# Side-chain edits in a minibinder against a bacterial DUF5659 protein

The site on this bacterial DUF5659 domain-containing protein poses a problem of mixed chemistry. Aromatic and aliphatic side chains from helices and strands lie among charged groups, most of them basic. A binder has to cover the nonpolar surface while leaving those charges either solvated or paired.

Target sequence: MAASSLETTDIFRGAFFMCMGGDLADIRFRTNGKQIATFSFTGEDLQKHDLAYRNGRALVNPLQFREALNHLRDILFERLRKQQSQRNEMRYDRKRKDKRHQAYSRY

Starting design, a helical minibinder of 86 residues: SVQEFLAEIDFAVLAGLEMDADEIYEEAQEAGLSEKELERALQNLRMSIAYLKSWVEDAKKKGDEERVKIEESQIKVLEEVLKRLQ

A model of the two together, with the target as the first chain:
């Protein structure tokens, strides 16, 4: 079994990778300047699937694709809510002595 | 580049960020999109609009009025951008 990984900022390409059995391994945010998310996927034969996608030969179950997009959106939304919540907690948690500190990227 | 242009829109759509049609249109003009790149952008915008409409209905079912408001606003902005770019 050949494991591979691909990164993309294209949410539709990302949803396609999930339909083909890919796993979302990471989301990286760039927030200095323009706000962009880069999605990292792992899985078998992702390069082959990506070629099919770019050549217009990709085939997907429409319901599965819709659910993959919903999943990406839910994950991203939750990640951003956690980041905002943690930032607010740190400013108010100085009185509660919360020692966990994470640098948040600026909008 | 077309990829950075679309990546910023994709992020805003997923994250529920406010969008400004004039700003997006200006960024598209500054990107200097080729005819083929414009076609890619138009298709991406059409897909984003279609899925946002579905997400509005999901948000309504959940009673998530904040998400409904954000997503409806995004649809309006992207439809305006699409119209200007065509």
């Amino acid at each position: 079994m050949a494991a591979s990984s691909l990164e993309t900022t294209d949410i539709f390409r990302g949803a396609f990778f999930m339909c083909m059995g890919g796993d979302l391994a990471d989301i990286r945010f760039r927030t200095n300047g323009k706000q962009i998310a880069t999605f990292s996927f792992t899985g078998e034969d992702l390069q082959k699937h990506d070629l099919a996608y770019r050549n217009g030969r990709a085939l997907v179950n429409p319901l599965q694709f819709r659910e993959a997009l919903n999943h990406l959106r839910d994950i991203l939304f939750e990640r951003l809510r956690k980041q905002q919540s943690q930032r607010n907690e740190m400013r108010y948690d100085r009185k509660r002595k919360d020692k966990r500190h994470q640098a948040y990227s600026r909008y | 580049s077309v990829q950075e242009f679309l990546a910023e829109i994709d992020f805003a759509v997923l994250a529920g960020l406010e969008m400004d049609a004039d700003e997006i249109y200006e960024e598209a003009q500054e990107a200097g999109l080729s005819e083929k790149e414009l076609e890619r952008a138009l298709q991406n915008l059409r897909m984003s609009i279609a899925y946002l409409k579905s997400w509005v209905e999901d948000a309504k079912k959940k009673g998530d009025e904040e998400r409904v408001k954000i997503e409806e606003s995004q649809i309006k902005v992207l439809e305006e951008v699409l119209k200007r770019l065509q």

Every structure and outcome described here comes from computational prediction, and none has been measured. Each step is applied to the working design, the best one up to that point, and is compared with it.

## Step 1: F11->Y

Predicted affinity is lower with F11->Y in binder helix 1. The phenylalanine sits among target F29, Q35, I36, A37, L76 and L80, whereas the tyrosine variant cannot be placed reliably. This largely nonpolar pocket probably offers too little to repay the cost of desolvating a hydroxyl.

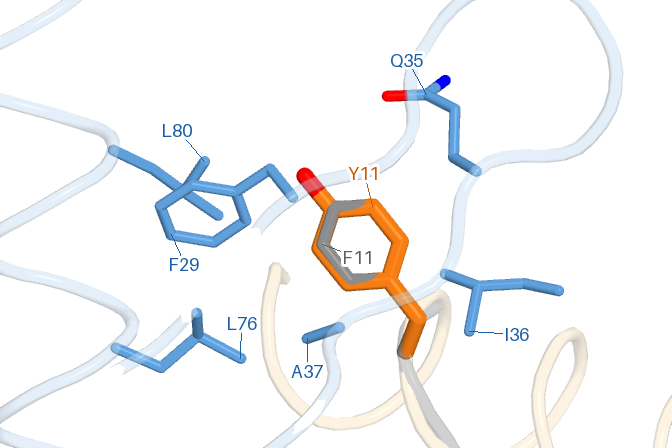
F11->Y overlaid on the earlier pose, with the old side chain gray, the new one orange, and target F29, Q35, I36, A37, L76 and L80 blue. The close-ups each come from a single predicted structure, whose polar contacts are dashed; some don't hold up in repeat predictions, and the text doesn't count them.

## Step 2: L45->I

L45->I, in helix 3, is predicted to be deleterious. Binder L45 has no persistent contact with the target, and the variant's placement is uncertain, so contacts do not explain the result. A β-branched side chain may disturb the binder's own helix or packing.

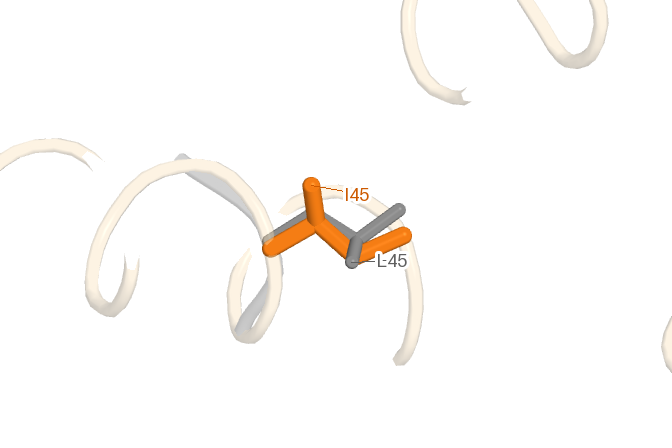
L45->I overlaid on the earlier pose, with no target residue near enough to draw.

## Step 3: L14->I

The modelled interface deteriorates with L14->I in helix 1. Leucine lies against target I11, F39, R73 and L76, and its isomer yields no dependable binding geometry. Since size and hydrophobicity hardly change, side-chain shape seems to matter here.

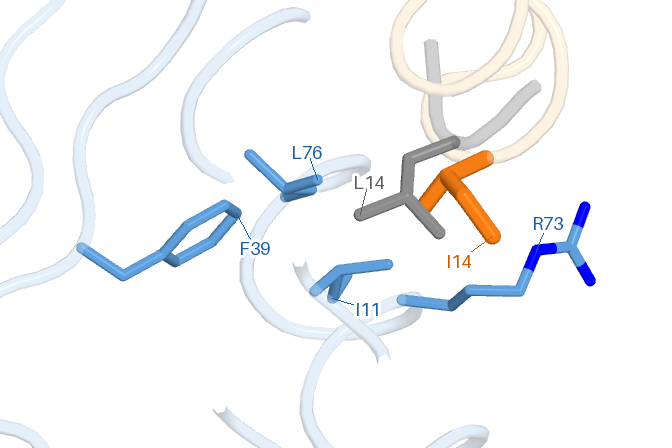
L14->I with target I11, F39, R73 and L76.

## Step 4: L14->H

L14->H also gives lower predicted affinity. The complex is no longer well defined, plausibly because a flat, polar imidazole cannot reproduce leucine's fit against target I11, F39 and L76.

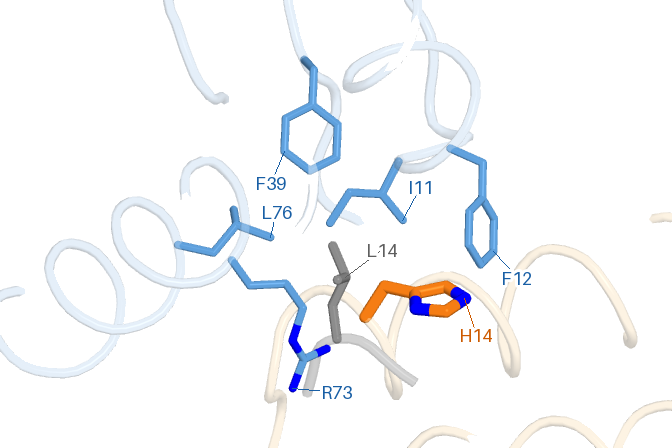
L14->H with target I11, F12, F39, R73 and L76.

## Step 5: E8->D/G16->E/E71->F

Together, E8->D/G16->E/E71->F are predicted to be strongly deleterious. Beforehand, binder E8 in helix 1 rests against target K34, loop residue G16 grazes target F77, and E71 in helix 4 forms a salt bridge with target R73. The variant has no trustworthy placement. Losing the salt bridge and bringing a carboxylate near an aromatic ring could both be costly, but the three edits cannot be separated.

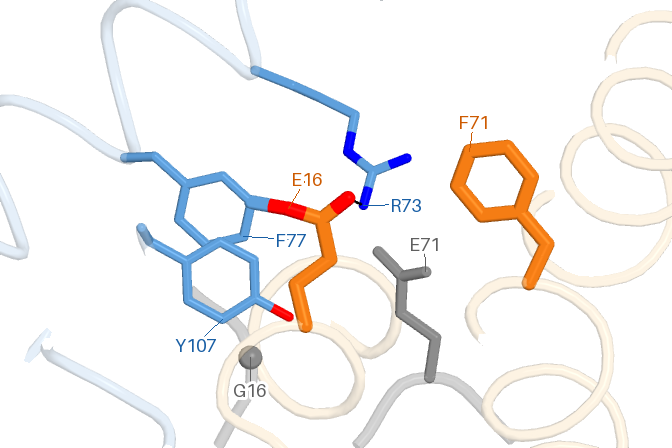
G16->E and E71->F with target R73, F77 and Y107.

## Step 6: E8->K

With the charge reversal E8->K, predicted affinity is lower. The original glutamate lies alongside target K34, so repulsion between two lysines is a reasonable explanation, although the variant is too uncertainly positioned to show it.

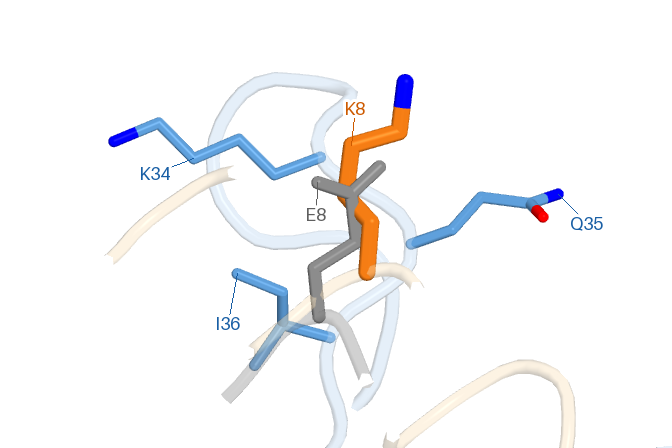
E8->K with target K34, Q35 and I36.

## Step 7: W55->F

W55->F, in helix 3, is predicted to be about neutral and is not carried forward. Tryptophan covers target L69 and R73 and hydrogen-bonds to N70, while phenylalanine keeps only the R73 contact. Elsewhere, the backbone of binder L14 gains a hydrogen bond to target R73, and binder L17 reaches target Q35. Binder D10 loses its proximity to target D10, a like charge, and some packing on target I11 and F39 disappears. These gains and losses may roughly cancel.

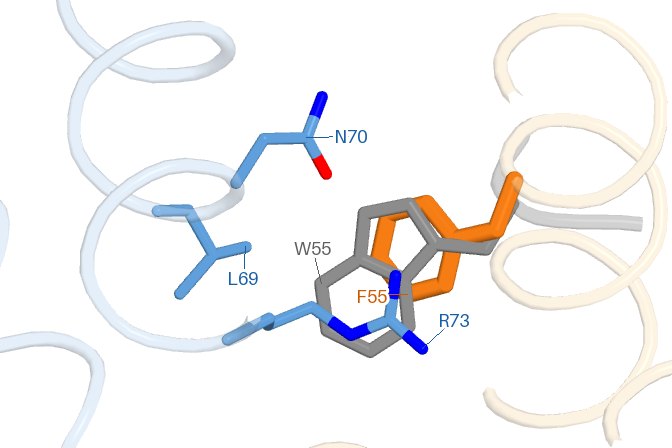
W55->F with target L69, N70 and R73.

## Step 8: G16->F

The modelled interface deteriorates sharply on making G16->F. Glycine only brushes target F77, and the phenylalanine variant does not settle into a credible complex. The loop may lack room for a ring, or may need a backbone conformation that a bulky residue disfavors.

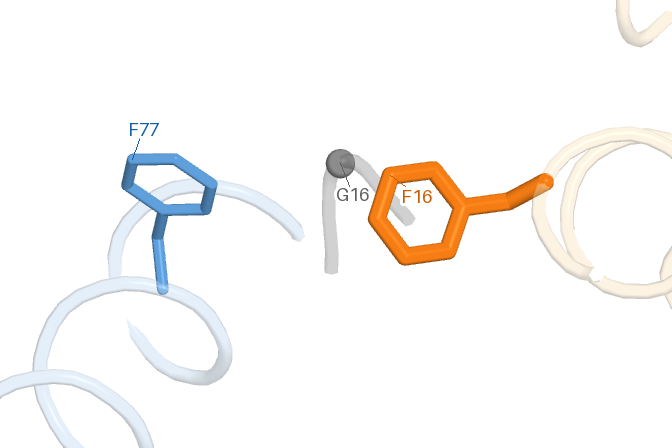
G16->F overlaid on the earlier pose, with target F77.

## Step 9: A15->E

Predicted affinity is much lower for A15->E, at the end of helix 1. The alanine methyl lies at the margin of target L76, F77 and L80, and the glutamate's contacts cannot be assigned. Pushing a larger, charged group toward this hydrophobic patch is the likely penalty. The starting design remains the working design.

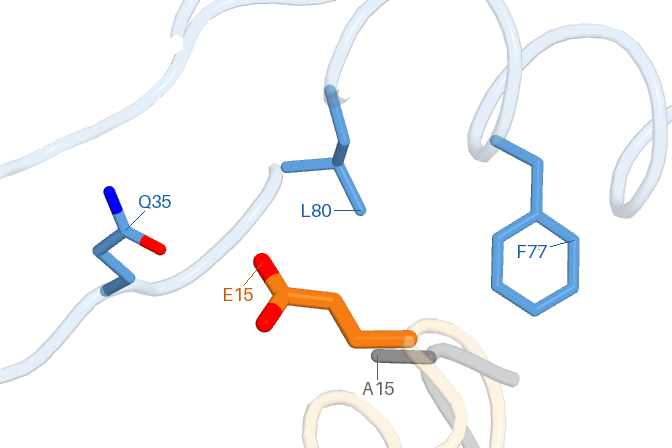
A15->E with target Q35, F77 and L80.

## Step 10: Q3->E/E8->H/S54->E

Together, Q3->E/E8->H/S54->E are predicted to be beneficial, and all three enter the working design. In helix 3, the hydrogen bond from S54 to target R66 becomes a salt bridge from E54. Binder H8 keeps the contact with target K34, adds Q35 and Y92, and hydrogen-bonds to the latter. Position 3, in helix 1, has no lasting target contact in either form. Binder I9 also gains target Y92, and binder L17 gains target M90 and R91. Both charge pairing and broader packing could contribute, and no single edit can be credited.

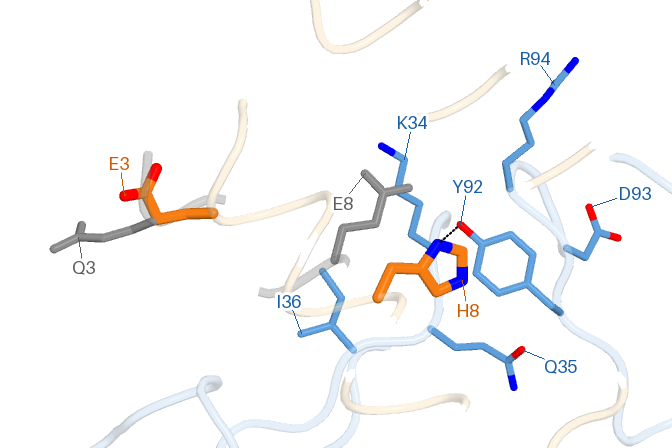
E8->H and Q3->E with target K34, Q35, I36, Y92, D93 and R94.

## Step 11: N44->F

N44->F, in helix 3, makes predicted affinity much lower. Asparagine rests against target F12, which might seem a natural partner for another ring, yet the variant has no reliable docking geometry. The present surroundings may be unable to accommodate the added bulk.

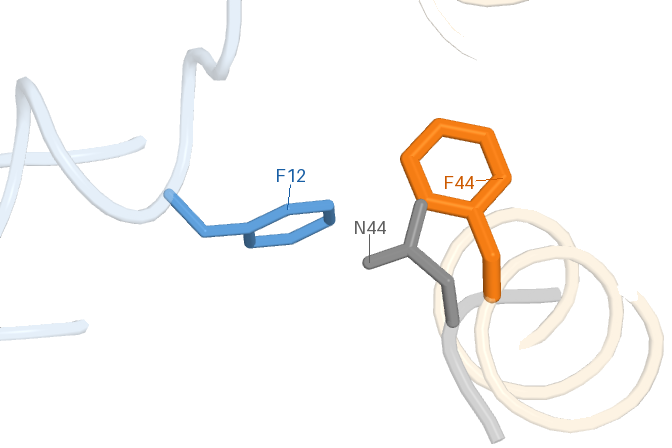
N44->F with target F12.

## Step 12: N44->M

The modelled interface deteriorates with N44->M. Methionine keeps the contact with target F12, but hydrogen bonds are lost between binder D10 and the backbone of target I11, and between the backbones of binder E18 and target M90. Target Y92 exchanges binder I9 for L17. A larger residue at position 44 appears, in this background, to disturb contacts elsewhere.

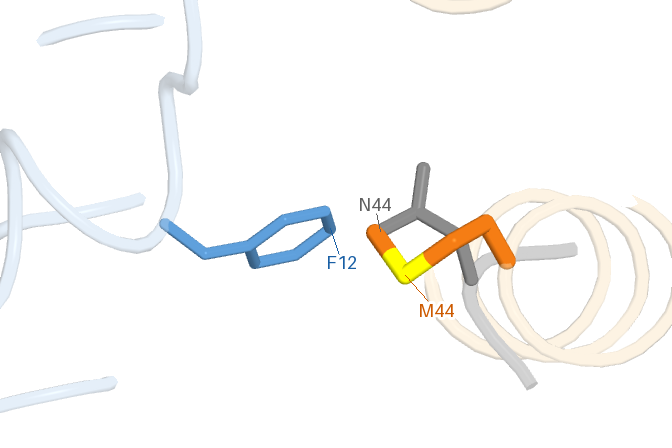
N44->M with target F12.

## Step 13: D10->G/N44->F

Predicted affinity is higher with D10->G/N44->F, and both edits are kept. Binder D10, in helix 1, contacts target I11 and hydrogen-bonds to its backbone, but also sits near the like charge of target D10. Glycine retains only a glancing contact with I11, while binder F44 now covers both target I11 and F12. Binder A15 loses its packing against target L80, and binder R67 loses a salt bridge with target D74.

Because N44->F alone is predicted to be strongly deleterious, its effect seems to depend on position 10. Removing the aspartate probably makes room for the ring and relieves charge repulsion. D10->G is not tested alone, so how much F44 adds is unknown.

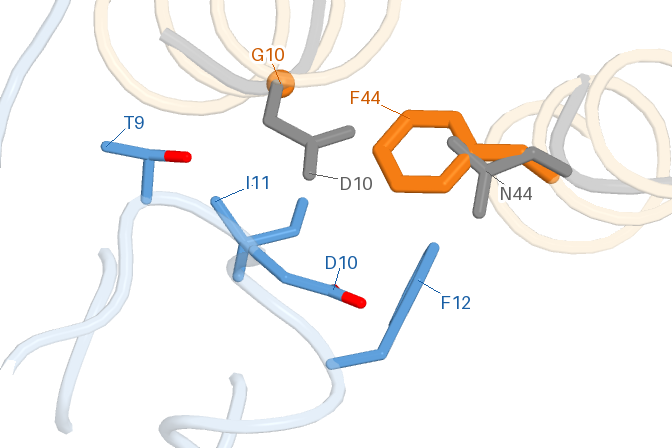
D10->G/N44->F with target T9, D10, I11 and F12.

## Step 14: G16->S

The modelled interface improves with G16->S, which joins the working design. At this stage the loop glycine has no consistent target contact, whereas serine lies against target F77. Set beside the phenylalanine result, obtained in an earlier background, this suggests a space that suits a small side chain.

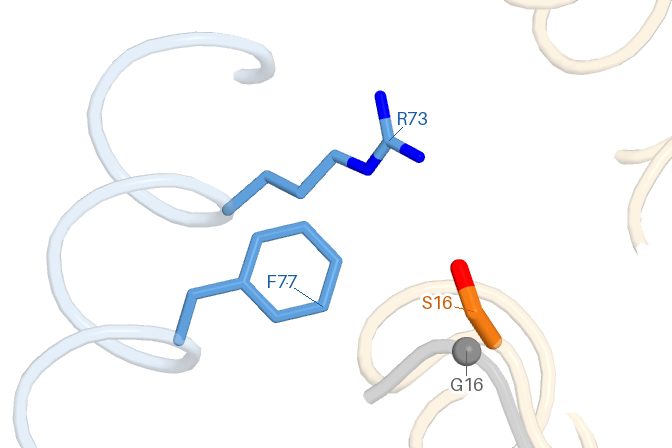
G16->S with target R73 and F77.

## Step 15: R40->A

R40->A, in helix 3, is predicted to be strongly deleterious. The arginine forms a salt bridge with target D10, despite lying near target R13. Alanine holds neither contact, and the binder shifts on the target. Binder F11 loses target F29 and L80, and binder A7 loses target I36. New salt bridges, from binder D64 to target R81 and binder R67 to target D74, do not appear to compensate. The R40 ion pair probably helps set the orientation that seats helix 1.

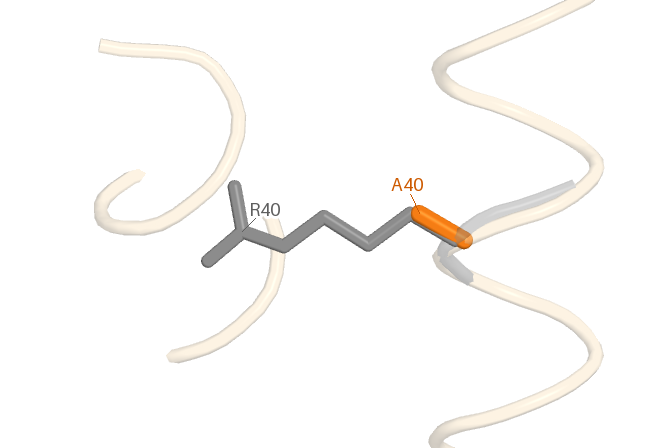
R40->A with the old binder overlaid on the new pose and no target residue near enough to draw.

## Step 16: E27->Q/Y51->T

Predicted affinity is much lower after E27->Q/Y51->T. In helix 2, glutamine still touches target K34 but cannot make glutamate's salt bridge. In helix 3, tyrosine spans target F12, F65, R66 and L69, while threonine scarcely reaches F12 and L69. Contacts of binder L14 with target L72 and binder S16 with target F77 also vanish. The lost aromatic packing, the lost ion pair or both may be responsible.

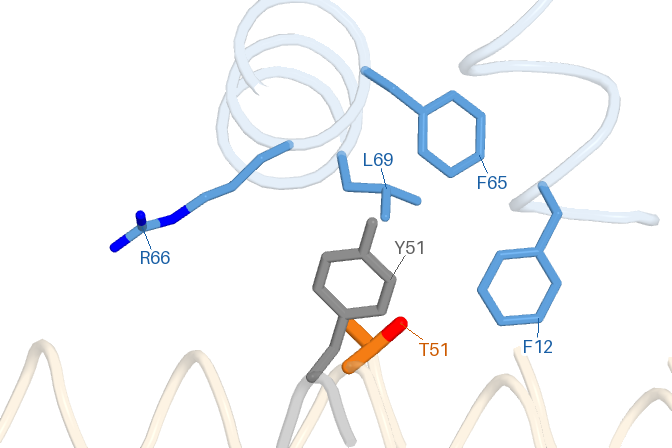
Y51->T with target F12, F65, R66 and L69.

## Step 17: E27->D

E27->D is predicted to be beneficial and is retained. Aspartate preserves the salt bridge with target K34 without glutamate's additional packing, and binder H8 gains a hydrogen bond to the backbone of target Q35. The shorter acid may pair with the lysine while letting neighboring groups settle more favorably.

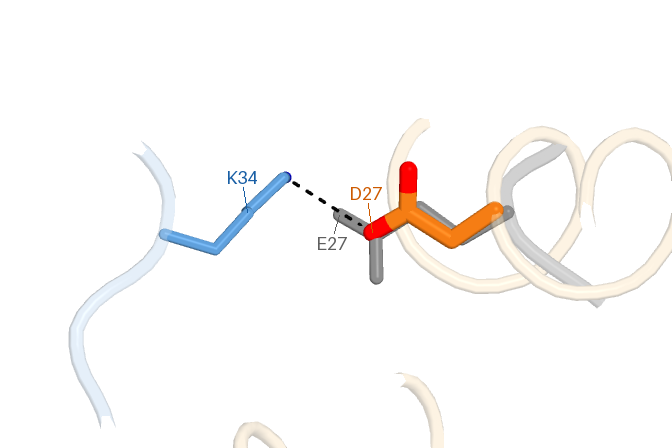
E27->D with target K34.

## The design carrying Q3->E/E8->H/D10->G/G16->S/E27->D/N44->F/S54->E

The working design after step 17 is the best overall. Its predicted affinity is much higher than that of the starting design, and its interface is modelled with confidence.

Final sequence: SVEEFLAHIGFAVLASLEMDADEIYEDAQEAGLSEKELERALQFLRMSIAYLKEWVEDAKKKGDEERVKIEESQIKVLEEVLKRLQ

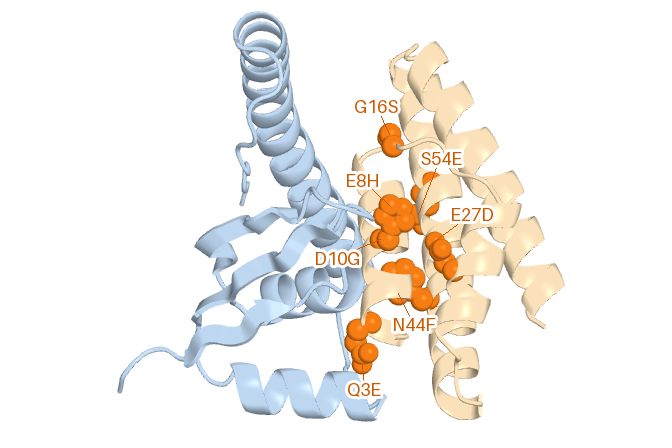
The whole final complex, with the target pale blue, the binder pale orange, and side chains that differ from the start as orange spheres.

## What the predictions favor against this target

The predictions favor a closely fitted hydrophobic center on binder helices 1 and 3. Phenylalanine at position 11 fills the pocket around target F29, I36, L76 and L80, and leucine at 14 lies between target I11 and L76. Binder F44, M47 and Y51 surround target F12, with F44 favored only in the company of G10. Position 55, beside target R73, accepts tryptophan or phenylalanine, and loop position 16 does best with a small serine against target F77.

Around this center, the models favor complementary charges. Binder R40 pairs with target D10, and a short acid at 27 pairs with target K34, each supported by a single edit. Binder E4, E54 and E71 pair with target R30, R66 and R73, respectively, and binder H8 hydrogen-bonds to the backbone of target Q35, although their separate contributions are untested.

The predictions argue against added polarity at binder positions 11, 14 and 15, isoleucine at 14 or 45, lysine at 8, a bulky ring at 16, and removal of R40. They also disfavor shrinking Y51 while neutralizing position 27, and enlarging position 44 while aspartate remains at 10.